# An antibody Fv against a Chromatiaceae DUF2442 protein

A tryptophan flanked by two aspartates marks the N-terminal edge of the site on this target, a DUF2442 domain-containing protein from Chromatiaceae. The binder is an antibody Fv. All structures and outcomes below are computer predictions assessed at the interface, not measurements.

Target sequence: MDWDVKEAHVLEHGCIYVKFADGLEGKVRFQPTAYRGVFAKLRDPAEFNKLMVNGYFVTWPGELDLAPDAMHEQIEQSGEWIIH

Starting design: VH: EVQLQESGPSLVKPSQTLSLTCSVTGDFSRAPRLSWIRKFPGNKLEYMGYINSRGNTHYHPSLKSRISITRDTSKNQYYLQLNSVTTEDTATYYCASRGLSVWGAGTTVTVSS VL: DIVLTQSPATLSVTPGDSVSLSCRASQSISNNLHWYQQKSHESPRLLIKYASQSMSGIPSRFSGSGSGTDFTLSINSVETEDFGMYFCQQNLISLRTFGGGTKLEIK

A model of the two together, with the target as the first chain:
């Protein structure tokens, strides 16, 4: 099982497409209530759109990331990871 | 499945480098990410960092200046180095994999003169 | 950092009692909260993942609930083998954090 992210991009504010090195793909979806704490700046679509893939996981500027194991497991179970 | 076992010295002097090995047996291909965690006296757990299947690392910010996690895939071994230790680094050190569902037995390291 | 605060620090109970252990997060972590048990001289054992999903082989008396910031581990009818430490852990972001633990001990 390989949780390395191969490709990711923003589909719309609060939603990203992700493809892993093992071929699994799906979506990560932020509910409006999720834009708090470490994710507060992502409420701004311009900040959300700065999504990057750092060779193996998704990140935003400021070392903000999403745990690739949580992402892979949630997408494997239901096709998407809903963050609330 | 996969089995993990930590090894290394049980006593390290202050200012020295703590070096530990995690040996992996079983289905190595299903443990693409190896983490190091430590438990201090008083039962506080600290996630130290990890190394992924491609050798990329991610470290706890408080340790970033003195930690190194490496691996040797030919030996199925992972290594932890922690530089410039103090008595506050006295802890039981664990390696873990598979999203922290599989842990080694742990090894206790005391930092003392 | 995402801080997890566990309460109480110690629970003293008689076998057969039912108990609840609390874990509170400094921000919403959705359902990305996991519970571990650690008995004396053992490594941590994952009991519940993603707030409420019991791991294979875990007795049915263990259950988890909650989402967002407030999470509970419940043990219905504590058995003598259940005494030990319980930790919560989050994996919303790659740098995982653990709660300070709750010690479950015999009264």
């Amino acid at each position: 099982m390989d949780w390395d992210v191969k490709e990711a991009h923003v589909l719309e504010h609060g939603c990203i497409y992700v493809k892993f090195a093992d071929g699994l793909e799906g979506k990560v979806r932020f509910q409006p209530t999720a834009y708090r704490g470490v994710f507060a700046k992502l409420r701004d679509p311009a900040e959300f759109n700065k999504l990057m893939v750092n060779g193996y996981f998704v990140t935003w500027p400021g070392e903000l990331d999403l745990a690739p194991d949580a992402m892979h497991e949630q997408i494997e179970q239901s096709g998407e990871w809903i963050i609330h | 499945e996969v089995q993990l076992q930590e090894s290394g010295p049980s006593l390290v002097k202050p200012s020295q480098t703590l070096s530990l090995t995690c040996s992996v047996t079983g289905d190595f291909s299903r443990a693409p990410r190896l983490s190091w965690i430590r438990k201090f006296p008083g039962n506080k757990l600290e996630y130290m960092g990890y190394i992924n299947s491609r050798g990329n690392t991610h470290y706890h910010p408080s340790l970033k200046s003195r930690i190194s996690i490496t691996r040797d895939t030919s030996k199925n071994q992972y290594y932890l180095q922690l530089n410039s230790v103090t008595t506050e680094d006295t802890a039981t050190y664990y390696c873990a994999s598979r999203g922290l569902s599989v842990w080694g037995a742990g090894t206790t390291v005391t930092v003392s003169s | 950092d995402i801080v997890l605060t566990q309460s109480p620090a110690t629970l003293s109970v008689t076998p057969g009692d039912s108990v609840s252990l609390s874990c509170r997060a400094s921000q919403s972590i959705s359902n990305n909260l996991h519970w571990y048990q650690q008995k004396s001289h053992e490594s941590p054992r994952l009991l519940i993942k993603y707030a409420s999903q019991s791991m294979s082989g875990i007795p049915s008396r263990f259950s988890g609930s909650g989402s967002g910031t407030d999470f509970t581990l419940s043990i219905n009818s504590v058995e003598t083998e259940d005494f030990g430490m319980y930790f919560c852990q989050q994996n919303l972001i790659s740098l995982r954090t653990f709660g300070g633990g709750t010690k479950l001990e015999i009264k």

Numbering is sequential along each chain. Binder residues are labelled heavy or light, and all others belong to the target. Initially, the heavy chain meets W3, D4, Y56, F57 and E63, while the light chain covers V38, F39 and W81 and reaches the acidic D65, D69 and E73. Each variant is compared with the working design, the best so far.

## 1. Light position 31

Swapping N to P at light position 31, in CDR-L1, is predicted to improve binding, and this variant becomes the working design. The asparagine grazes Q74 and H84, the proline only Q74, and contacts with W3, D4 and V38 are lost elsewhere. The contacts do not explain the gain, though proline may steady the loop by restricting its backbone.

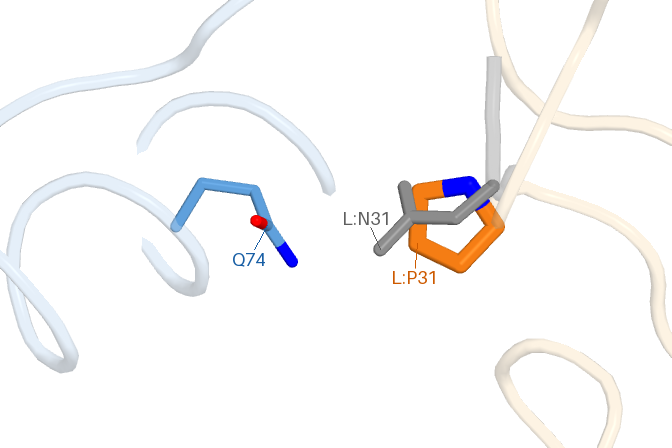
N to P at light position 31 near Q74, with the old side chain gray, the new one orange and target residues blue. Each close-up shows one of several predicted models, with close polar atoms joined by dashes; only those that persist from model to model count as bonds in the text.

## 2. Heavy position 33

With R to Y at heavy position 33, in CDR-H1, the prediction is essentially unchanged, and arginine stays. The arginine rests against P68, whereas tyrosine lies against W3 and hydrogen-bonds to D69. Heavy R54 gains a salt bridge to D2, but light Y50 leaves A70. Gains and losses appear to balance.

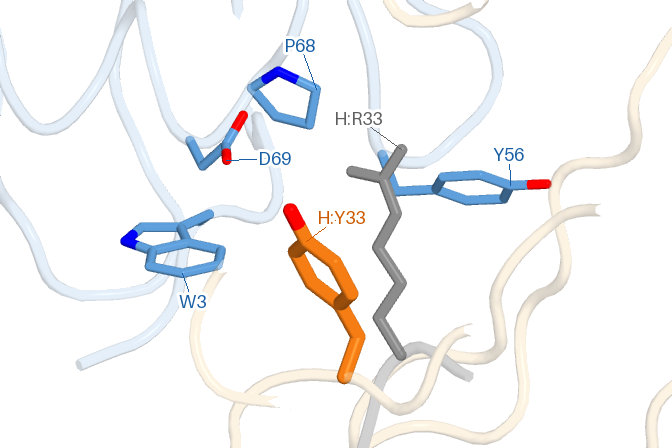
R to Y at heavy position 33, shown with W3, Y56, P68 and D69.

## 3. Heavy position 33, light positions 50 and 91

This variant combines R to L at heavy position 33, Y to F at light position 50 (CDR-L2) and N to Q at light position 91 (CDR-L3). It comes out far behind in the prediction and is dropped. Leucine trades P68 for W3, and glutamine keeps the hydrogen bond to D69. Phenylalanine still covers A70 and E73 and adds Q74, but lacks the hydroxyl that bonded to E73. Removing polar groups beside an acidic surface may be costly, although no swap can be singled out.

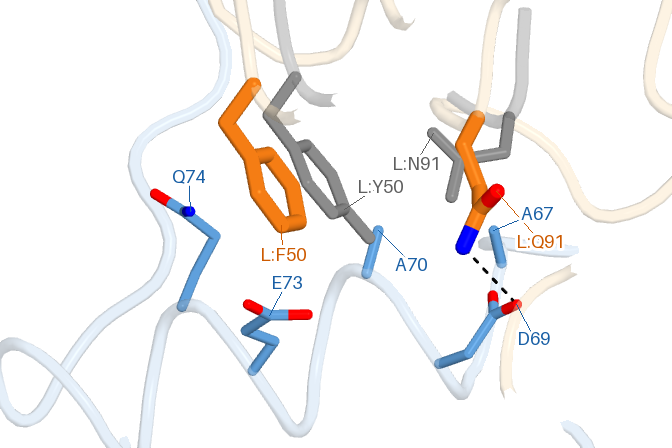
Y to F at light position 50 and N to Q at light position 91, with A67, D69, A70, E73 and Q74.

## 4. Light position 27

Changing Q to V at light position 27, in CDR-L1, is expected to reduce affinity sharply, so glutamine is kept. Both residues touch G37, but only glutamine can hydrogen-bond to the V38 backbone. In CDR-L3, light I93 also loses F39 and light N91 loses D69. The long polar side chain probably anchors this edge of the interface.

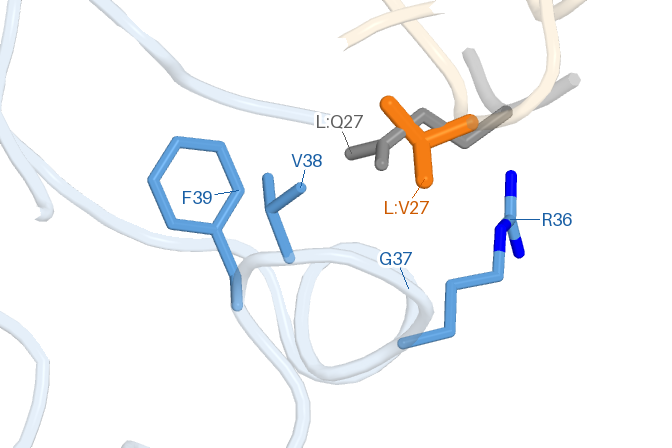
Q to V at light position 27 beside R36, G37, V38 and F39.

## 5. Light position 31

A swap of P to T at light position 31 makes the Fv less likely to bind, by the model, and proline stays. Proline's faint contact with Q74 gives way to no consistent contact at all. So small a change suggests that loop shape matters more here than direct interaction.

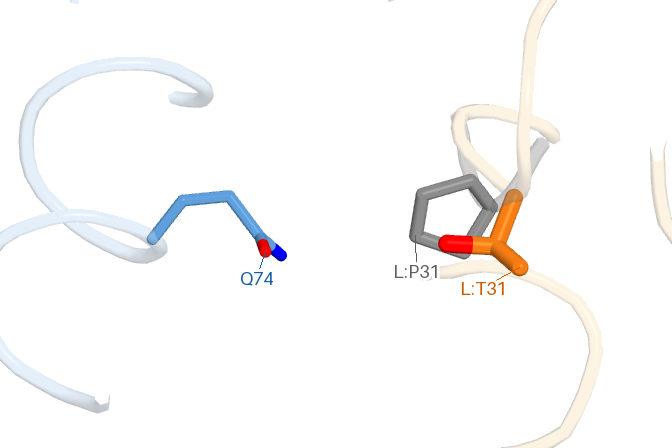
P to T at light position 31 near Q74.

## 6. Heavy position 98

Replacing R with G at heavy position 98, in CDR-H3, leaves predicted binding about the same and is not adopted. Either residue only skims W3. Despite the target's many acidic groups, this arginine has no salt bridge to lose.

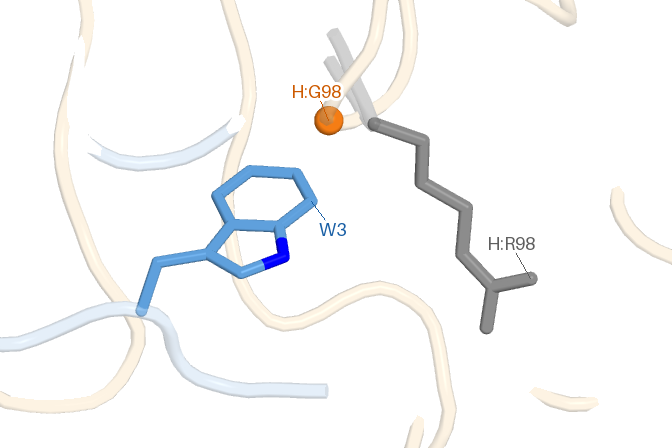
R to G at heavy position 98, shown with W3.

## 7. Light position 94

The S to R swap at light position 94, in CDR-L3, is predicted to impair binding and is set aside. Serine sits against D65, pairs with its backbone and hydrogen-bonds to the L66 backbone. Arginine keeps the pairing, adds a salt bridge to D65 and reaches F57 and P68, but gives up the L66 bond. Heavy H58 also loses its hydrogen bond to D65. Bulk may disturb this spot more than the charge pair helps it.

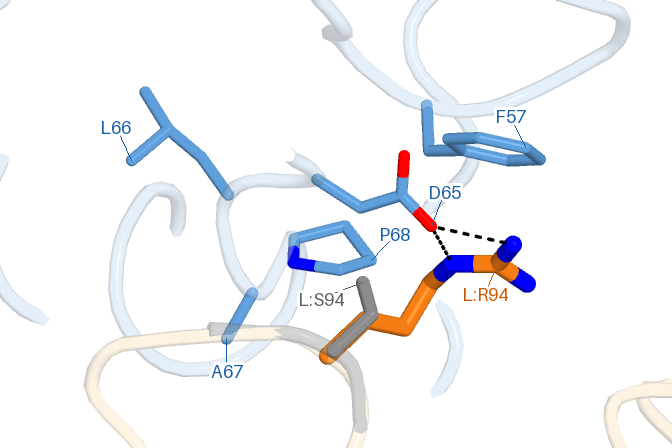
S to R at light position 94 among F57, D65, L66, A67 and P68.

## 8. Heavy position 33

With R to K at heavy position 33, the variant falls behind in the prediction, and arginine remains. Lysine exchanges the P68 contact for W3 and a salt bridge to D4, while light N91 loses its bond to D69. The contacts give no clear cause, but positive charge alone seems insufficient here.

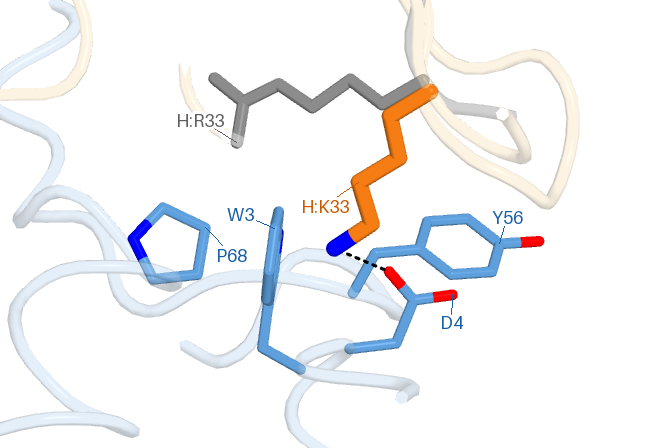
R to K at heavy position 33 with W3, D4, Y56 and P68.

## 9. Heavy position 50

Swapping Y to A at heavy position 50, in CDR-H2, is expected to enhance affinity and is carried forward. The tyrosine only brushes F57, and alanine makes no lasting contact. Heavy R33 regains W3 and heavy N52 bonds to D4 in place of heavy S53, while light K49 and light Y50 lose their polar links to E73. Removing a bulky, little-used ring may let neighboring residues settle, though similar shifts occur in variants that gain nothing.

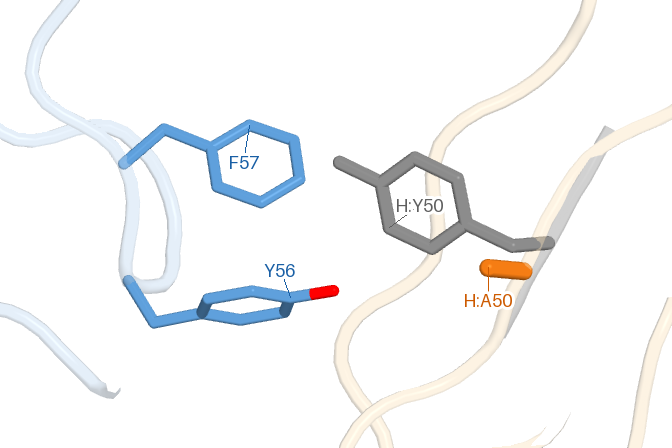
Y to A at heavy position 50 near Y56 and F57.

## 10. Heavy position 54, light positions 31 and 93

Together, R to S at heavy position 54 (CDR-H2), P to N at light position 31 and I to L at light position 93 (CDR-L3) come out level in the prediction, and none is retained. Serine forfeits the salt bridge to D4, and asparagine grazes Q74 as proline does. Leucine keeps F39 while trading D65 for V38. Elsewhere, heavy S53 bonds to D4 and light K49 regains E73, so opposing effects may be cancelling.

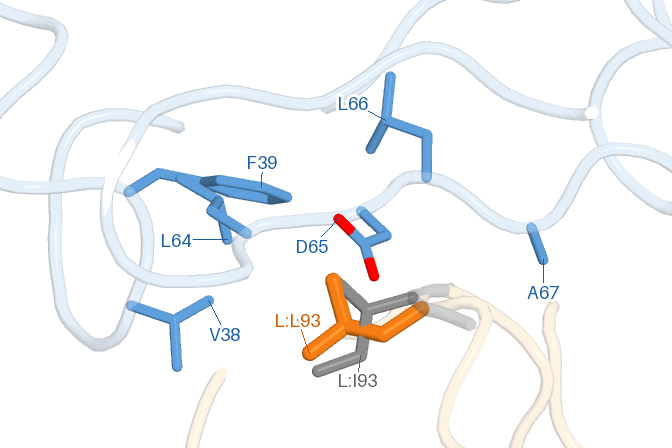
I to L at light position 93 with V38, F39, L64, D65, L66 and A67.

## 11. Heavy position 56

Changing N to F at heavy position 56, in CDR-H2, has little effect on predicted affinity, so asparagine stays. It already lies against Y56, and phenylalanine extends that contact to G55. The added aromatic surface brings no evident benefit at this loop.

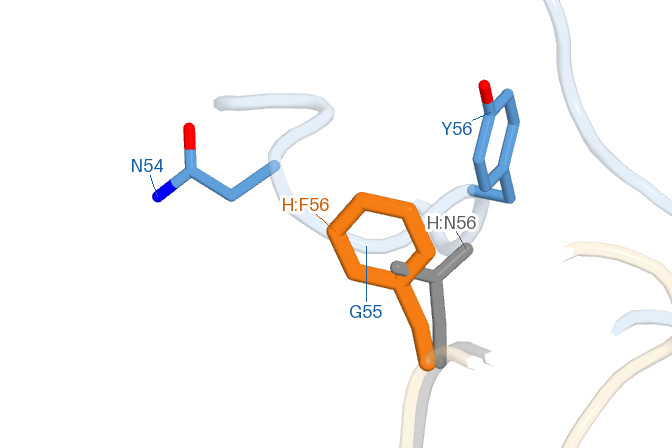
N to F at heavy position 56 beside N54, G55 and Y56.

## 12. Light positions 31, 53 and 93

This variant carries P to L at light position 31, Q to E at light position 53 (CDR-L2) and I to V at light position 93. By the model it is much less likely to bind, and it is discarded. Leucine loses the faint Q74 contact, and valine keeps F39 but not D65. Where glutamine merely skirts E73 and Q77, glutamate puts a negative charge close to E73. Repulsion and the loss of proline are both plausible causes, but their effects cannot be separated.

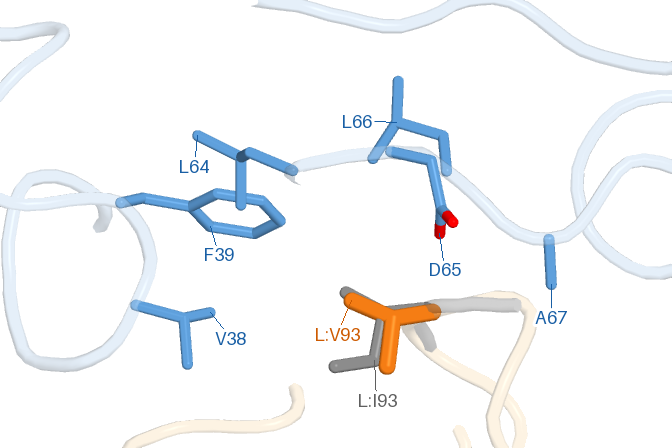
I to V at light position 93 with V38, F39, L64, D65, L66 and A67.

## 13. Heavy position 99

A swap of G to K at heavy position 99, in CDR-H3, neither raises nor lowers expected affinity appreciably, and glycine is kept. Glycine hardly reaches W3 and D69, whereas lysine lies against both and forms a salt bridge with E73. The cost of desolvating and ordering a flexible, charged side chain may offset these contacts.

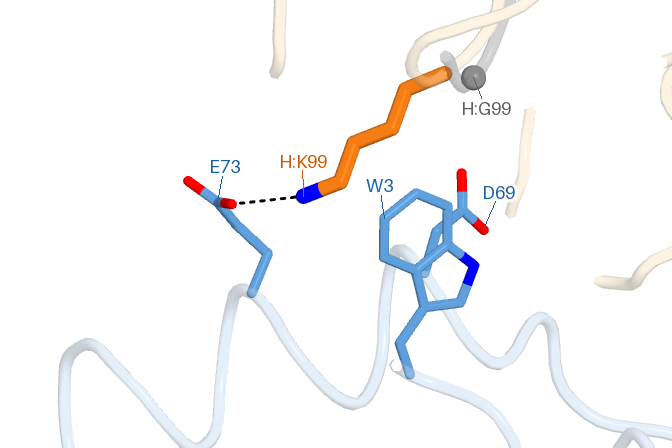
G to K at heavy position 99 with W3, D69 and E73.

## 14. Heavy positions 33 and 34, light position 94

Combining R to Y at heavy position 33, L to I at heavy position 34 (CDR-H1) and S to T at light position 94 comes out ahead in the prediction, giving a new working design. By this stage the arginine touches W3 and forms salt bridges with D2 and D4. Tyrosine instead hydrogen-bonds to both aspartates and to the backbone of W3 and D4, and nestles against W3, D4 and Y56. Neither residue at heavy position 34 engages the target steadily.

Threonine keeps serine's contacts with F57 and D65, and a hydrogen bond to the D65 side chain replaces the bonds to the D65 and L66 backbone. The tyrosine's fit is an appealing explanation, but that swap alone is neutral in variant 2, before heavy A50 is present, so the credit belongs to the set.

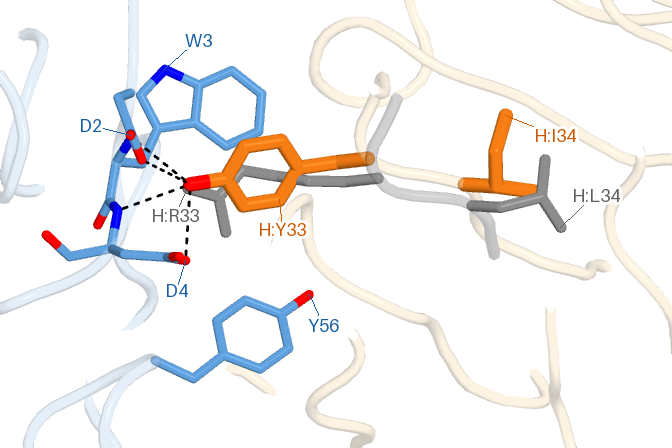
R to Y at heavy position 33 and L to I at heavy position 34, with D2, W3, D4 and Y56.

## 15. Heavy position 30

Predicted binding holds steady with R to E at heavy position 30, in CDR-H1, and the swap is not taken up. Arginine only grazes D2, and glutamate makes no persistent contact. The position is probably too peripheral for its charge to matter.

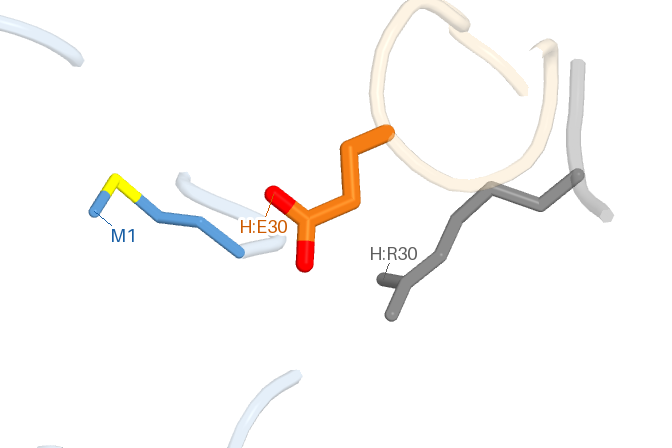
R to E at heavy position 30 near M1, with the old binder laid onto the new pose.

## 16. Light position 93

Replacing I with G at light position 93 is expected to reduce affinity, so isoleucine stays. Isoleucine rests on the F39 ring, while glycine only brushes D65, L66 and A67. Heavy N52 also loses contacts with D4 and G55. The likely cost is lost hydrophobic contact with F39, perhaps along with a looser loop.

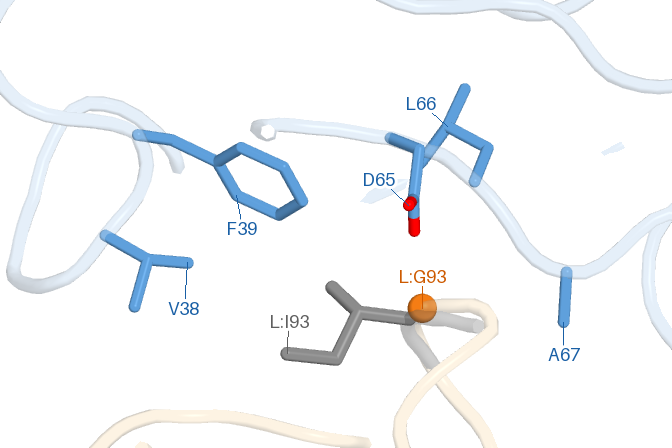
I to G at light position 93 with V38, F39, D65, L66 and A67.

## What the target wants

The best design is variant 14, which carries heavy Y33, I34 and A50 and light P31 and T94. It comes out far ahead of the start in the prediction, with a confidently modelled interface.

Final design: VH: EVQLQESGPSLVKPSQTLSLTCSVTGDFSRAPYISWIRKFPGNKLEYMGAINSRGNTHYHPSLKSRISITRDTSKNQYYLQLNSVTTEDTATYYCASRGLSVWGAGTTVTVSS VL: DIVLTQSPATLSVTPGDSVSLSCRASQSISPNLHWYQQKSHESPRLLIKYASQSMSGIPSRFSGSGSGTDFTLSINSVETEDFGMYFCQQNLITLRTFGGGTKLEIK

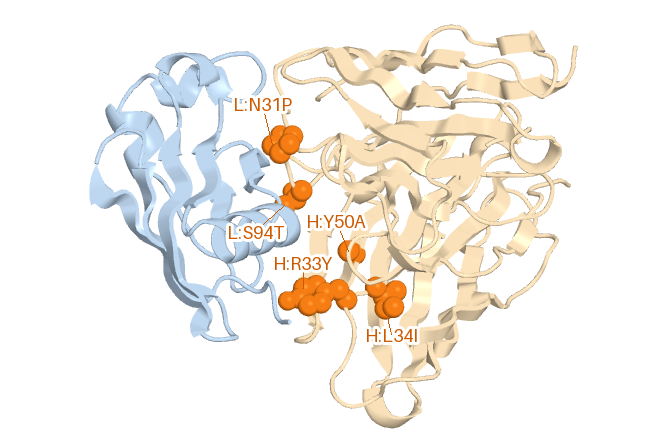
The whole final complex, with the target pale blue, the binder pale orange and side chains that differ from the start as orange spheres.

The predictions favor a heavy chain that meets the D2, W3 and D4 segment with both aromatic and polar groups. Heavy Y33 supplies a ring and a hydroxyl, supported by heavy N52 and R54. Heavy N56 and H58 cover Y56 and F57, with a small residue preferred nearby at heavy position 50.

On the light chain, they favor a long hydrogen-bonding side chain at position 27 for the V38 backbone, proline at position 31, and a small hydroxyl-bearing residue at position 94 beside D65. Aliphatic side chains at light positions 92 and 93 cover F39, with light L92 also reaching W81. Heavy K64, light R96 and light K49 pair with E63, D69 and E73, although none is tested by a swap.

The predictions disfavor valine at light position 27, threonine at light position 31, glycine at light position 93, arginine at light position 94 and lysine at heavy position 33. Negative charge near E73 is also suspect, though it is tested only in combination. Although the site is acidic, an added salt bridge does not by itself improve predicted binding.